Single edits to a nanobody designed against a streptococcal DUF1934 protein

The target was a DUF1934 domain-containing protein from Streptococcus. Its site consisted mainly of β-strands and adjoining loops, with aliphatic and aromatic side chains interspersed with polar and charged ones.

Target sequence: MKMQIRIKNHIQLDGHTELIDQVYDTDWTQKGDFHYLLYKNEEGEKVVLKFHDKELVMTRFSEPKSIMRFISQGQALVGIHTPVGLQQFVTDTSFYKVDFTQQVLQLHYQLKTVDREQIFASYEMEISWG

Starting nanobody sequence: DVQLVESGGGLVQPGGSLRLSCAASGRTFSLYDAGWFRQAPGKEREFIGAISRIDGTTYYALSEKGRFTISRDNSKNTLYLQMNSLRPEDTAVYYCAAVDLLGFPDQPPKTYWGQGTLVTVSS

This is the structural model for those sequences.
């Protein structure tokens, strides 16, 4: 049986809403307290999800590599490379729960400006695998 | 998806001014960071400047300091490039671009490009 990852993300911005719902083939491994889910995205880039019960780090192997960190009840700096330059934001994760029996990771976060004065968008993300 | 159409290009004399427009349809410009690029014959596409969706902050390539101004009118769903003190080396096809960051983190940034408008600076 092939293992799959499903990534659902409900996005809210100024009354506008979007749903992202994607499924990929994946490999799941564990090293110590950390779990790893590996997949290739629609662009053919390798993506690694490294997580435990308090933190998710998503690494997308683009050029340059993108590293995005979500800390339960915490904030982390993230840089997003675009043709219009490096855009810096802060992830502010207000809910984070992993259930290894159901094989689901849920997180709610806001992407904020570096000065934390403005919210770019709000996200409710669910990652499931099996 | 957003569709972008540039207009306002044409022939202008050195030292002249020109305002380019980029009209968006399909979705509102307010969802995107947006910017201007240009490509002269035989050269790589070159960044001119951009405007942030969140706070309207503008950023310019160092080479364009003081001559070009980017603005956006969300009520008209239009991005502008005001070009002053034009030189022959500004001759290029000018492109607007819209950058969608909403798919963070599971989707990479997606860039939508217009078809371009030709600016020729010549006597």
């Amino acid at each position: 049986m092939k293992m799959q990852i499903r990534i659902k993300n409900h996005i809210q911005l100024d009354g506008h809403t979007e749903l992202i719902d994607q499924v990929y083939d994946t490999d799941w491994t564990q090293k110590g307290d950390f779990h790893y889910l590996l997949y290739k995205n629609e662009e053919g880039e390798k993506v690694v999800l490294k997580f435990h019960d308090k933190e998710l780090v998503m690494t997308r192997f683009s050029e340059p590599k993108s590293i995005m960190r979500f800390i339960s009840q915490g904030q982390a700096l993230v840089g997003i490379h675009t043709p219009v330059g490096l855009q810096q934001f802060v992830t502010d994760t207000s809910f984070y729960k992993v259930d290894f029996t159901q094989q689901v990771l849920q997180l709610h976060y806001q992407l904020k400006t570096v000065d934390r004065e403005q919210i770019f968008a709000s996200y409710e993300m669910e990652i499931s695998w099996g | 998806d957003v569709q972008l159409v540039e207009s306002g290009g044409g022939l202008v004399q050195p030292g002249g001014s020109l305002r380019l427009s980029c009209a968006a349809s399909g979705r509102t410009f307010s969802l995107y960071d947006a910017g201007w690029f240009r490509q002269a014959p035989g050269k790589e596409r070159e960044f001119i400047g951009a405007i942030s969706r969140i706070d309207g902050t503008t950023y310019y390539a160092l080479s364009e300091k003081g001559r070009f101004t980017i603005s956006r009118d969300n009520s008209k769903n239009t991005l502008y490039l005001q070009m002053n003190s034009l030189r022959p080396e500004d001759t290029a096809v000018y492109y607007c671009a819209a950058v969608d960051l909403l798919g963070f983190p599971d989707q990479p940034p997606k860039t939508y490009w217009g078809q371009g408008t030709l600016v020729t600076v010549s006597s």

All structures and outcomes described here were predicted computationally, and none was tested experimentally. Residues are numbered sequentially along each chain, not by an antibody scheme.

In the starting design, binder CDR3 residues L101, L102, F104 and P105 lay against a hydrophobic surface that included target L13, M68, I80, F89 and F120. CDR2 also met target F120, CDR1 reached target H16 and E18, and the framework covered target P83 and V84. Each design made one edit to the parent, meaning the best design up to that point.

D33E changed a CDR1 aspartate that only grazed target Q87. The design was predicted to bind more tightly and became the parent. The glutamate made marginal contact with target V84, Q87 and F120, while binder D106 lost contact with target I20. The extra methylene may have brought the side chain closer to the target while preserving its charge, although no firm new interaction accounted for the gain.

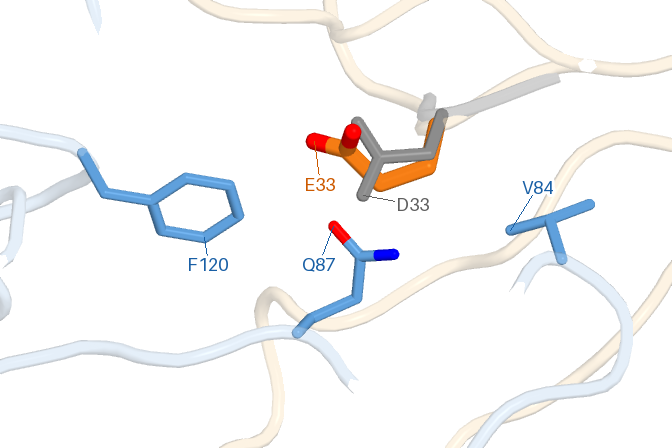
D33E is shown with the old side chain in gray, the new one in orange, and target V84, Q87 and F120 in blue. The close-ups each come from a single predicted structure, whose polar contacts are dashed; a bond that most other predictions lack is treated as absent in the text.

L101I replaced a CDR3 leucine that rested against target Q87, F89 and F120. Predicted binding was weaker, and leucine was retained. Isoleucine still met target F89 and F120 but exchanged Q87 for I80. Because the two side chains are isomers of similar hydrophobicity, the cost probably came from shape, with branching next to the backbone fitting this surface less well.

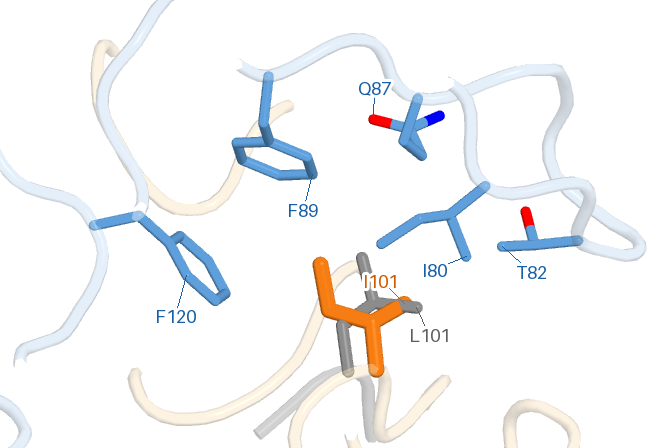
L101I is shown with target I80, T82, Q87, F89 and F120.

S52F placed an aromatic ring in CDR2, where serine had made no consistent contact with the target. The edit was predicted to stabilize the complex and was carried forward with D33E. The phenylalanine only brushed target Q87. It may have filled space at the edge of the interface or supported the neighboring binder loops, but so light a contact left the reason uncertain.

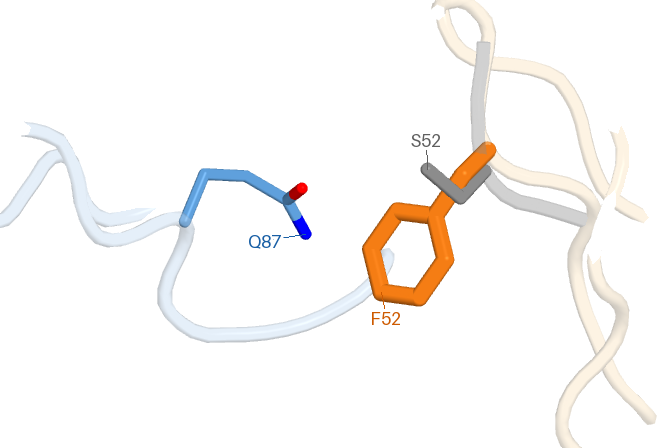
S52F is shown beside target Q87.

L101I was then made in the parent containing F52, where the leucine still touched target Q87, F89 and F120. This design was expected to be a weaker binder and was set aside. Isoleucine again traded target Q87 for I80. Among other shifts, binder F104 gained target S66 but lost F70, T91 and a backbone hydrogen bond to N9. The same result in both backgrounds suggested a local preference for the shape of leucine.

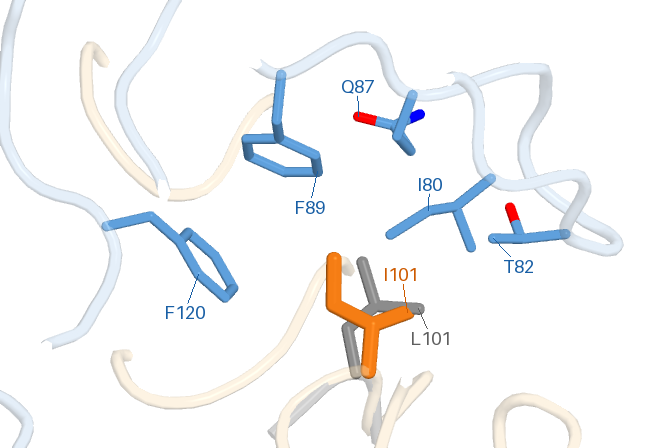
L101I is shown among target I80, T82, Q87, F89 and F120.

I54V shortened a CDR2 side chain that lay against target Q118 and F120. The edit was predicted to be neutral, and the parent was unchanged. Valine preserved both contacts, and binder W113 came to touch target P83. The additional carbon of isoleucine therefore appeared to contribute little.

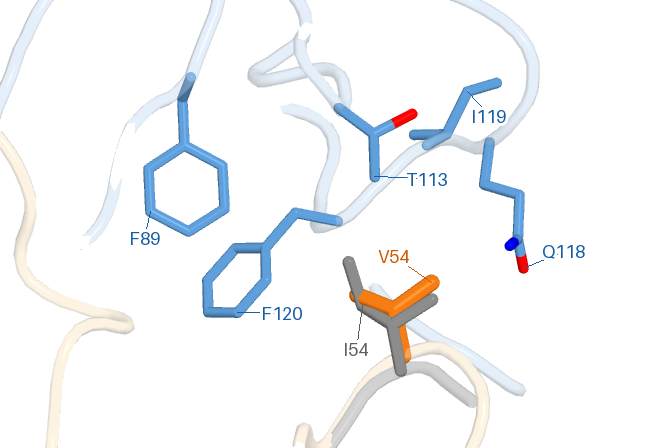
I54V is shown with target F89, T113, Q118, I119 and F120.

L101S put a small polar residue in place of the leucine contacting target Q87, F89 and F120. The design was predicted to bind much more weakly and was discarded. Serine formed a hydrogen bond to target Q87, as did binder E33, while binder Y59 lost its own bond to that residue. Serine reached neither target phenylalanine, and the rearranged polar contacts probably could not compensate for the lost hydrophobic packing.

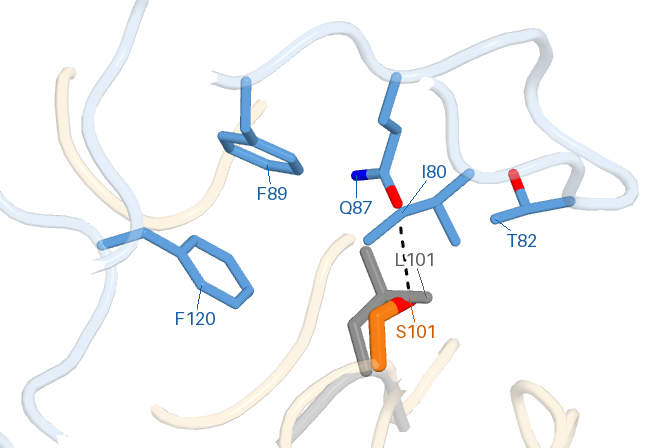
L101S is shown near target I80, T82, Q87, F89 and F120.

D106N removed the charge from a CDR3 aspartate that touched target I7 and M125 and hydrogen-bonded to N9. Predicted binding was essentially unchanged, so aspartate stayed. Asparagine kept the bond to target N9, lay against I20 and made a backbone hydrogen bond to Q22, while binder F104 lost some of its contacts. The negative charge seemed dispensable in this parent, with gains and losses perhaps offsetting each other.

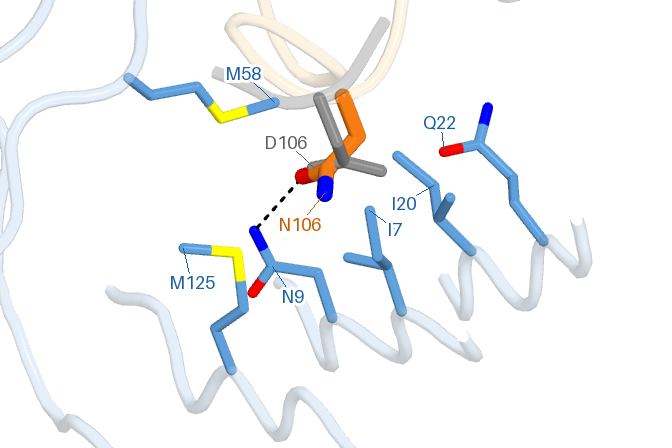
D106N is shown with target I7, N9, I20, Q22, M58 and M125.

R53V replaced a CDR2 arginine that lay against target L13 and F120 and hydrogen-bonded to the F120 backbone. The edit was predicted to be strongly deleterious and was not kept. Valine touched only target F120, and several CDR3 contacts shifted. Arginine combines a long aliphatic stem with a hydrogen-bonding tip, and valine probably replaced only part of the stem's contribution.

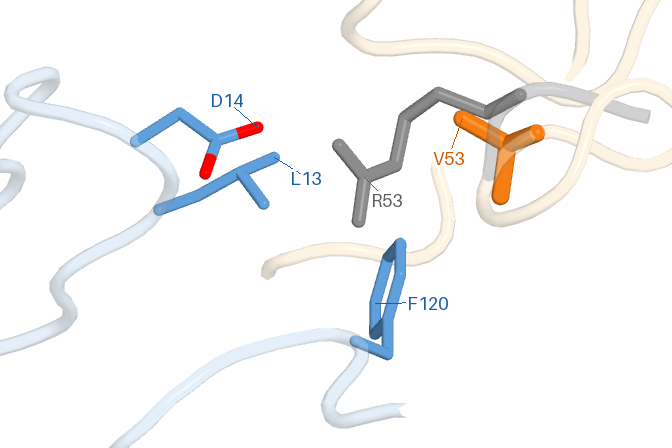
R53V is shown with target L13, D14 and F120.

R53S substituted serine for the same arginine, which spanned target L13 and F120. Weaker binding was predicted, and the parent was retained. Serine had no persistent contact with the target. CDR1 also rearranged, with binder F29 settling against target L13, H16 and E18 and binder R27 losing its salt bridge to target E18. Serine was presumably too short to reach the target backbone, although the contacts did not establish why it cost less than valine.

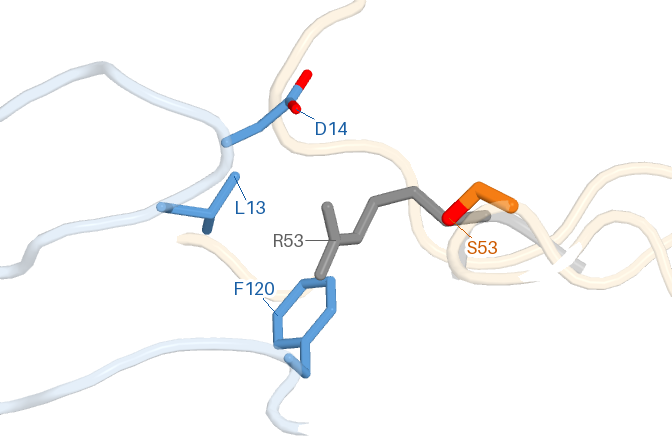
R53S is shown beside target L13, D14 and F120.

Q107L exchanged a CDR3 glutamine, which rested on target I20, for leucine. The edit was predicted to destabilize the complex and was dropped. Leucine also met target I20, but binder F104 lost its backbone hydrogen bond to target N9, and binder D106 shifted its packing from target M125 toward N9 and I20. Greater hydrophobicity at this position apparently offered no advantage in itself.

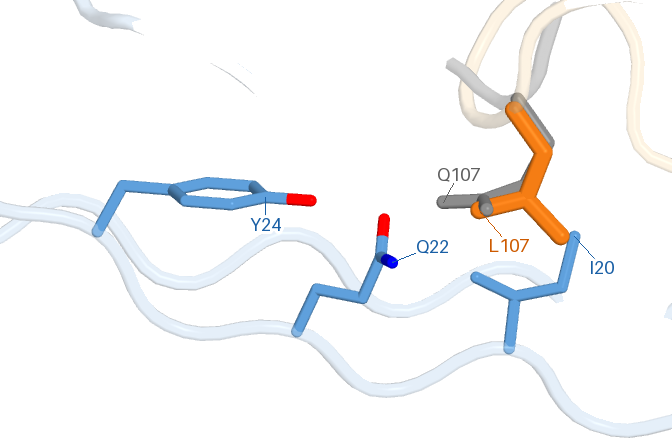
Q107L is shown with target I20, Q22 and Y24.

L101M introduced an unbranched side chain where leucine met target Q87, F89 and F120. The design was expected to be a weaker binder, and leucine remained. Methionine touched target T82, Q87 and F89 but not F120. Taken with the isoleucine and serine results, this suggested that leucine was favored because it could rest on target Q87 and both aromatic rings at once.

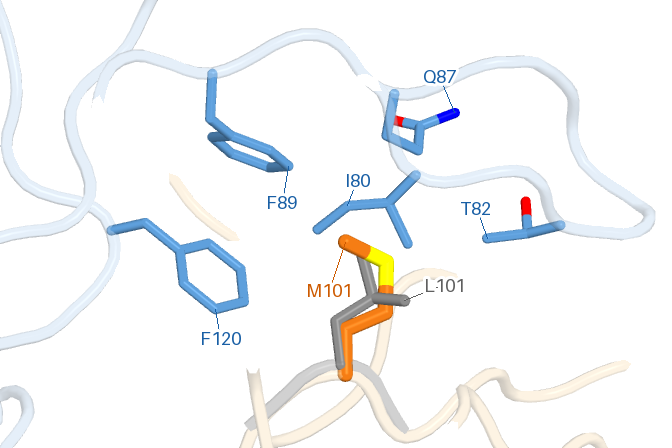
L101M is shown with target I80, T82, Q87, F89 and F120.

E33H replaced the CDR1 glutamate that lightly contacted target V84, Q87 and F120. Predicted binding was much weaker, so glutamate was kept. Histidine settled against target Q87, while binder L102 gained target E18 but lost F120 and its backbone hydrogen bond to Y123. The bulkier, largely uncharged ring may have disturbed the seating of CDR3, outweighing its own closer contact.

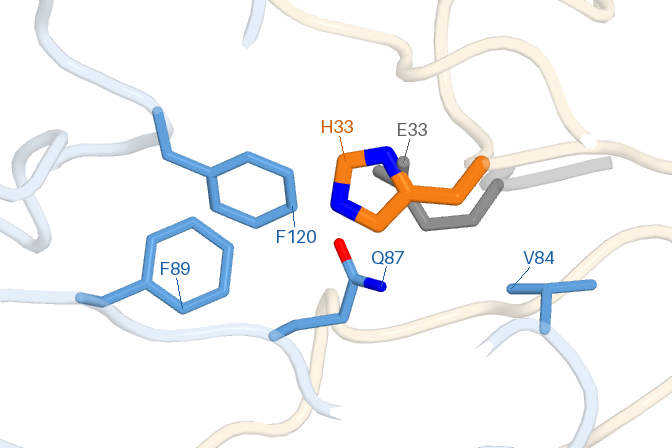
E33H is shown with target V84, Q87, F89 and F120.

R53F put an aromatic ring in place of the arginine that contacted target L13 and bonded to the backbone of target F120. The design was expected to be a far weaker binder and was rejected. Phenylalanine found no stable partner on the target, CDR1 contacts shifted, and binder F37 and A50 lost target V84. All the replacements at this position forfeited the backbone hydrogen bond, suggesting that bulk could not substitute for the reach and polar tip of arginine.

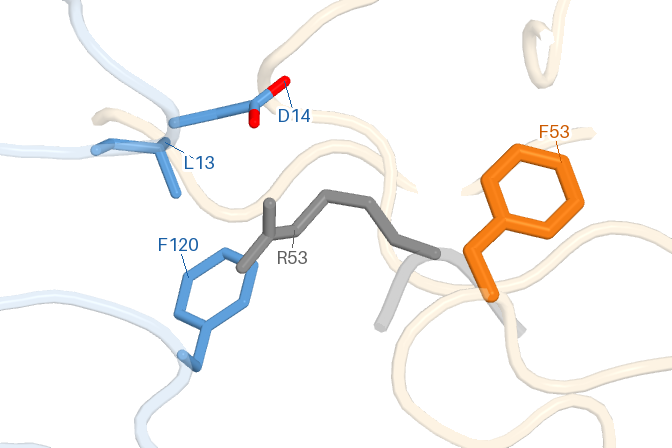
R53F is shown near target L13, D14 and F120.

Q107P introduced proline at the CDR3 glutamine that lay on target I20. The edit was predicted to be beneficial and joined D33E and S52F in the parent. Proline kept the I20 contact, and binder L31, E33 and L101 gained packing against target L13, F120 and I80, respectively. Binder F104 lost target F70, T91 and its backbone hydrogen bond to N9. Since glutamine and leucine also touched I20, the benefit more likely came from proline restricting the backbone of an already proline-rich loop.

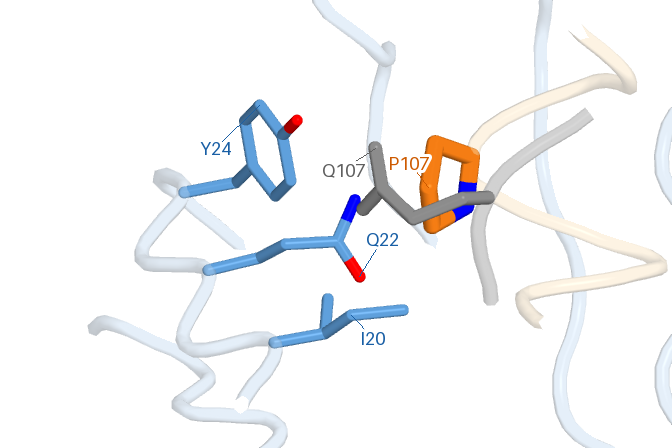
Q107P is shown beside target I20, Q22 and Y24.

L31I altered the branching of a CDR1 side chain in contact with target L13 and H16. The design was predicted to bind about as tightly as the parent and was not adopted. Isoleucine maintained both contacts, and binder T28 also reached target H16. This position appeared less sensitive to side-chain shape than binder position 101.

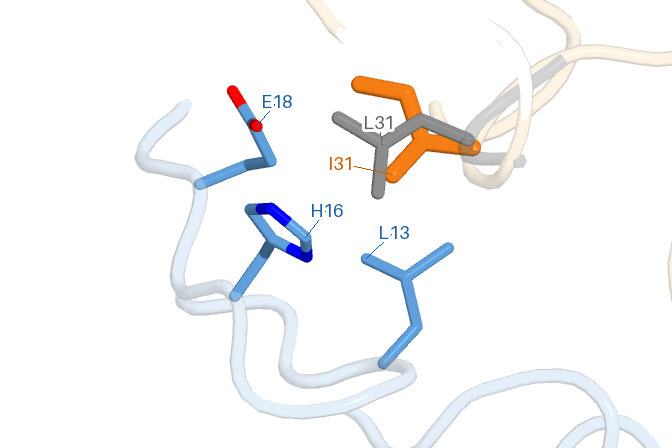
L31I is shown with target L13, H16 and E18.

P107W exchanged the proline resting on target I20 for tryptophan. The edit was predicted to destabilize the complex substantially, and proline was retained. Tryptophan touched target I20 and Q22, but binder E33 and L101 lost their packing against target F120 and I80, respectively, and binder R53 lost a salt bridge to target D14. Releasing the backbone constraint while adding a large ring probably changed how the loops sat on the target.

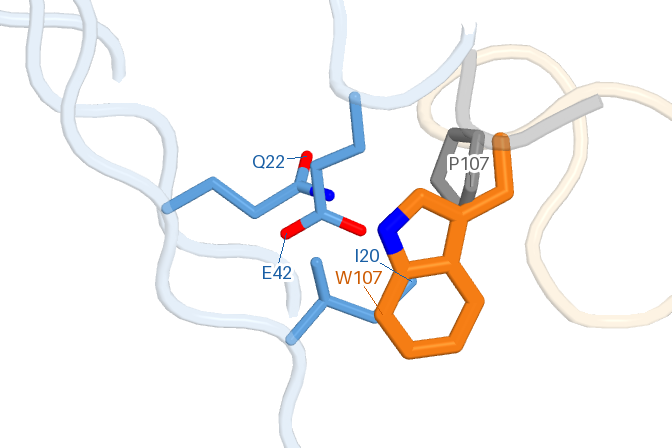
P107W is shown with target I20, Q22 and E42.

The best design overall carried D33E, S52F and Q107P. It was predicted to bind much more tightly than the starting nanobody, and its interface was modelled with confidence.

Final nanobody sequence: DVQLVESGGGLVQPGGSLRLSCAASGRTFSLYEAGWFRQAPGKEREFIGAIFRIDGTTYYALSEKGRFTISRDNSKNTLYLQMNSLRPEDTAVYYCAAVDLLGFPDPPPKTYWGQGTLVTVSS

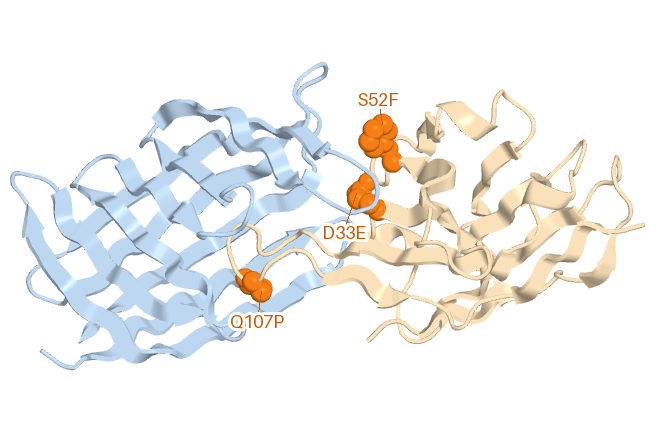
The final complex is shown with the target in pale blue, the binder in pale orange and the side chains that differ from the start as orange spheres.

Overall, the predictions favored a binder that laid hydrophobic CDR3 side chains across the target's strands. Leucine was preferred at binder position 101, against target I80, Q87, F89 and F120. Binder L102, F104 and P105 covered target L13, M58, M68, V78 and I80, while binder F37, F47, A50 and V99 surrounded target V84, although none of these binder positions was varied. In CDR2, arginine was preferred at position 53, where it bonded to the backbone of target F120 and paired with target D14.

Around this core, the predictions favored glutamate at binder position 33, phenylalanine over serine at 52, and proline at 107. They tolerated leucine or isoleucine at 31, isoleucine or valine at 54, and, in the parent containing Q107, aspartate or asparagine at 106. They disfavored small polar, β-branched or unbranched replacements for L101, short or aromatic replacements for R53, histidine at 33, and leucine or tryptophan at 107.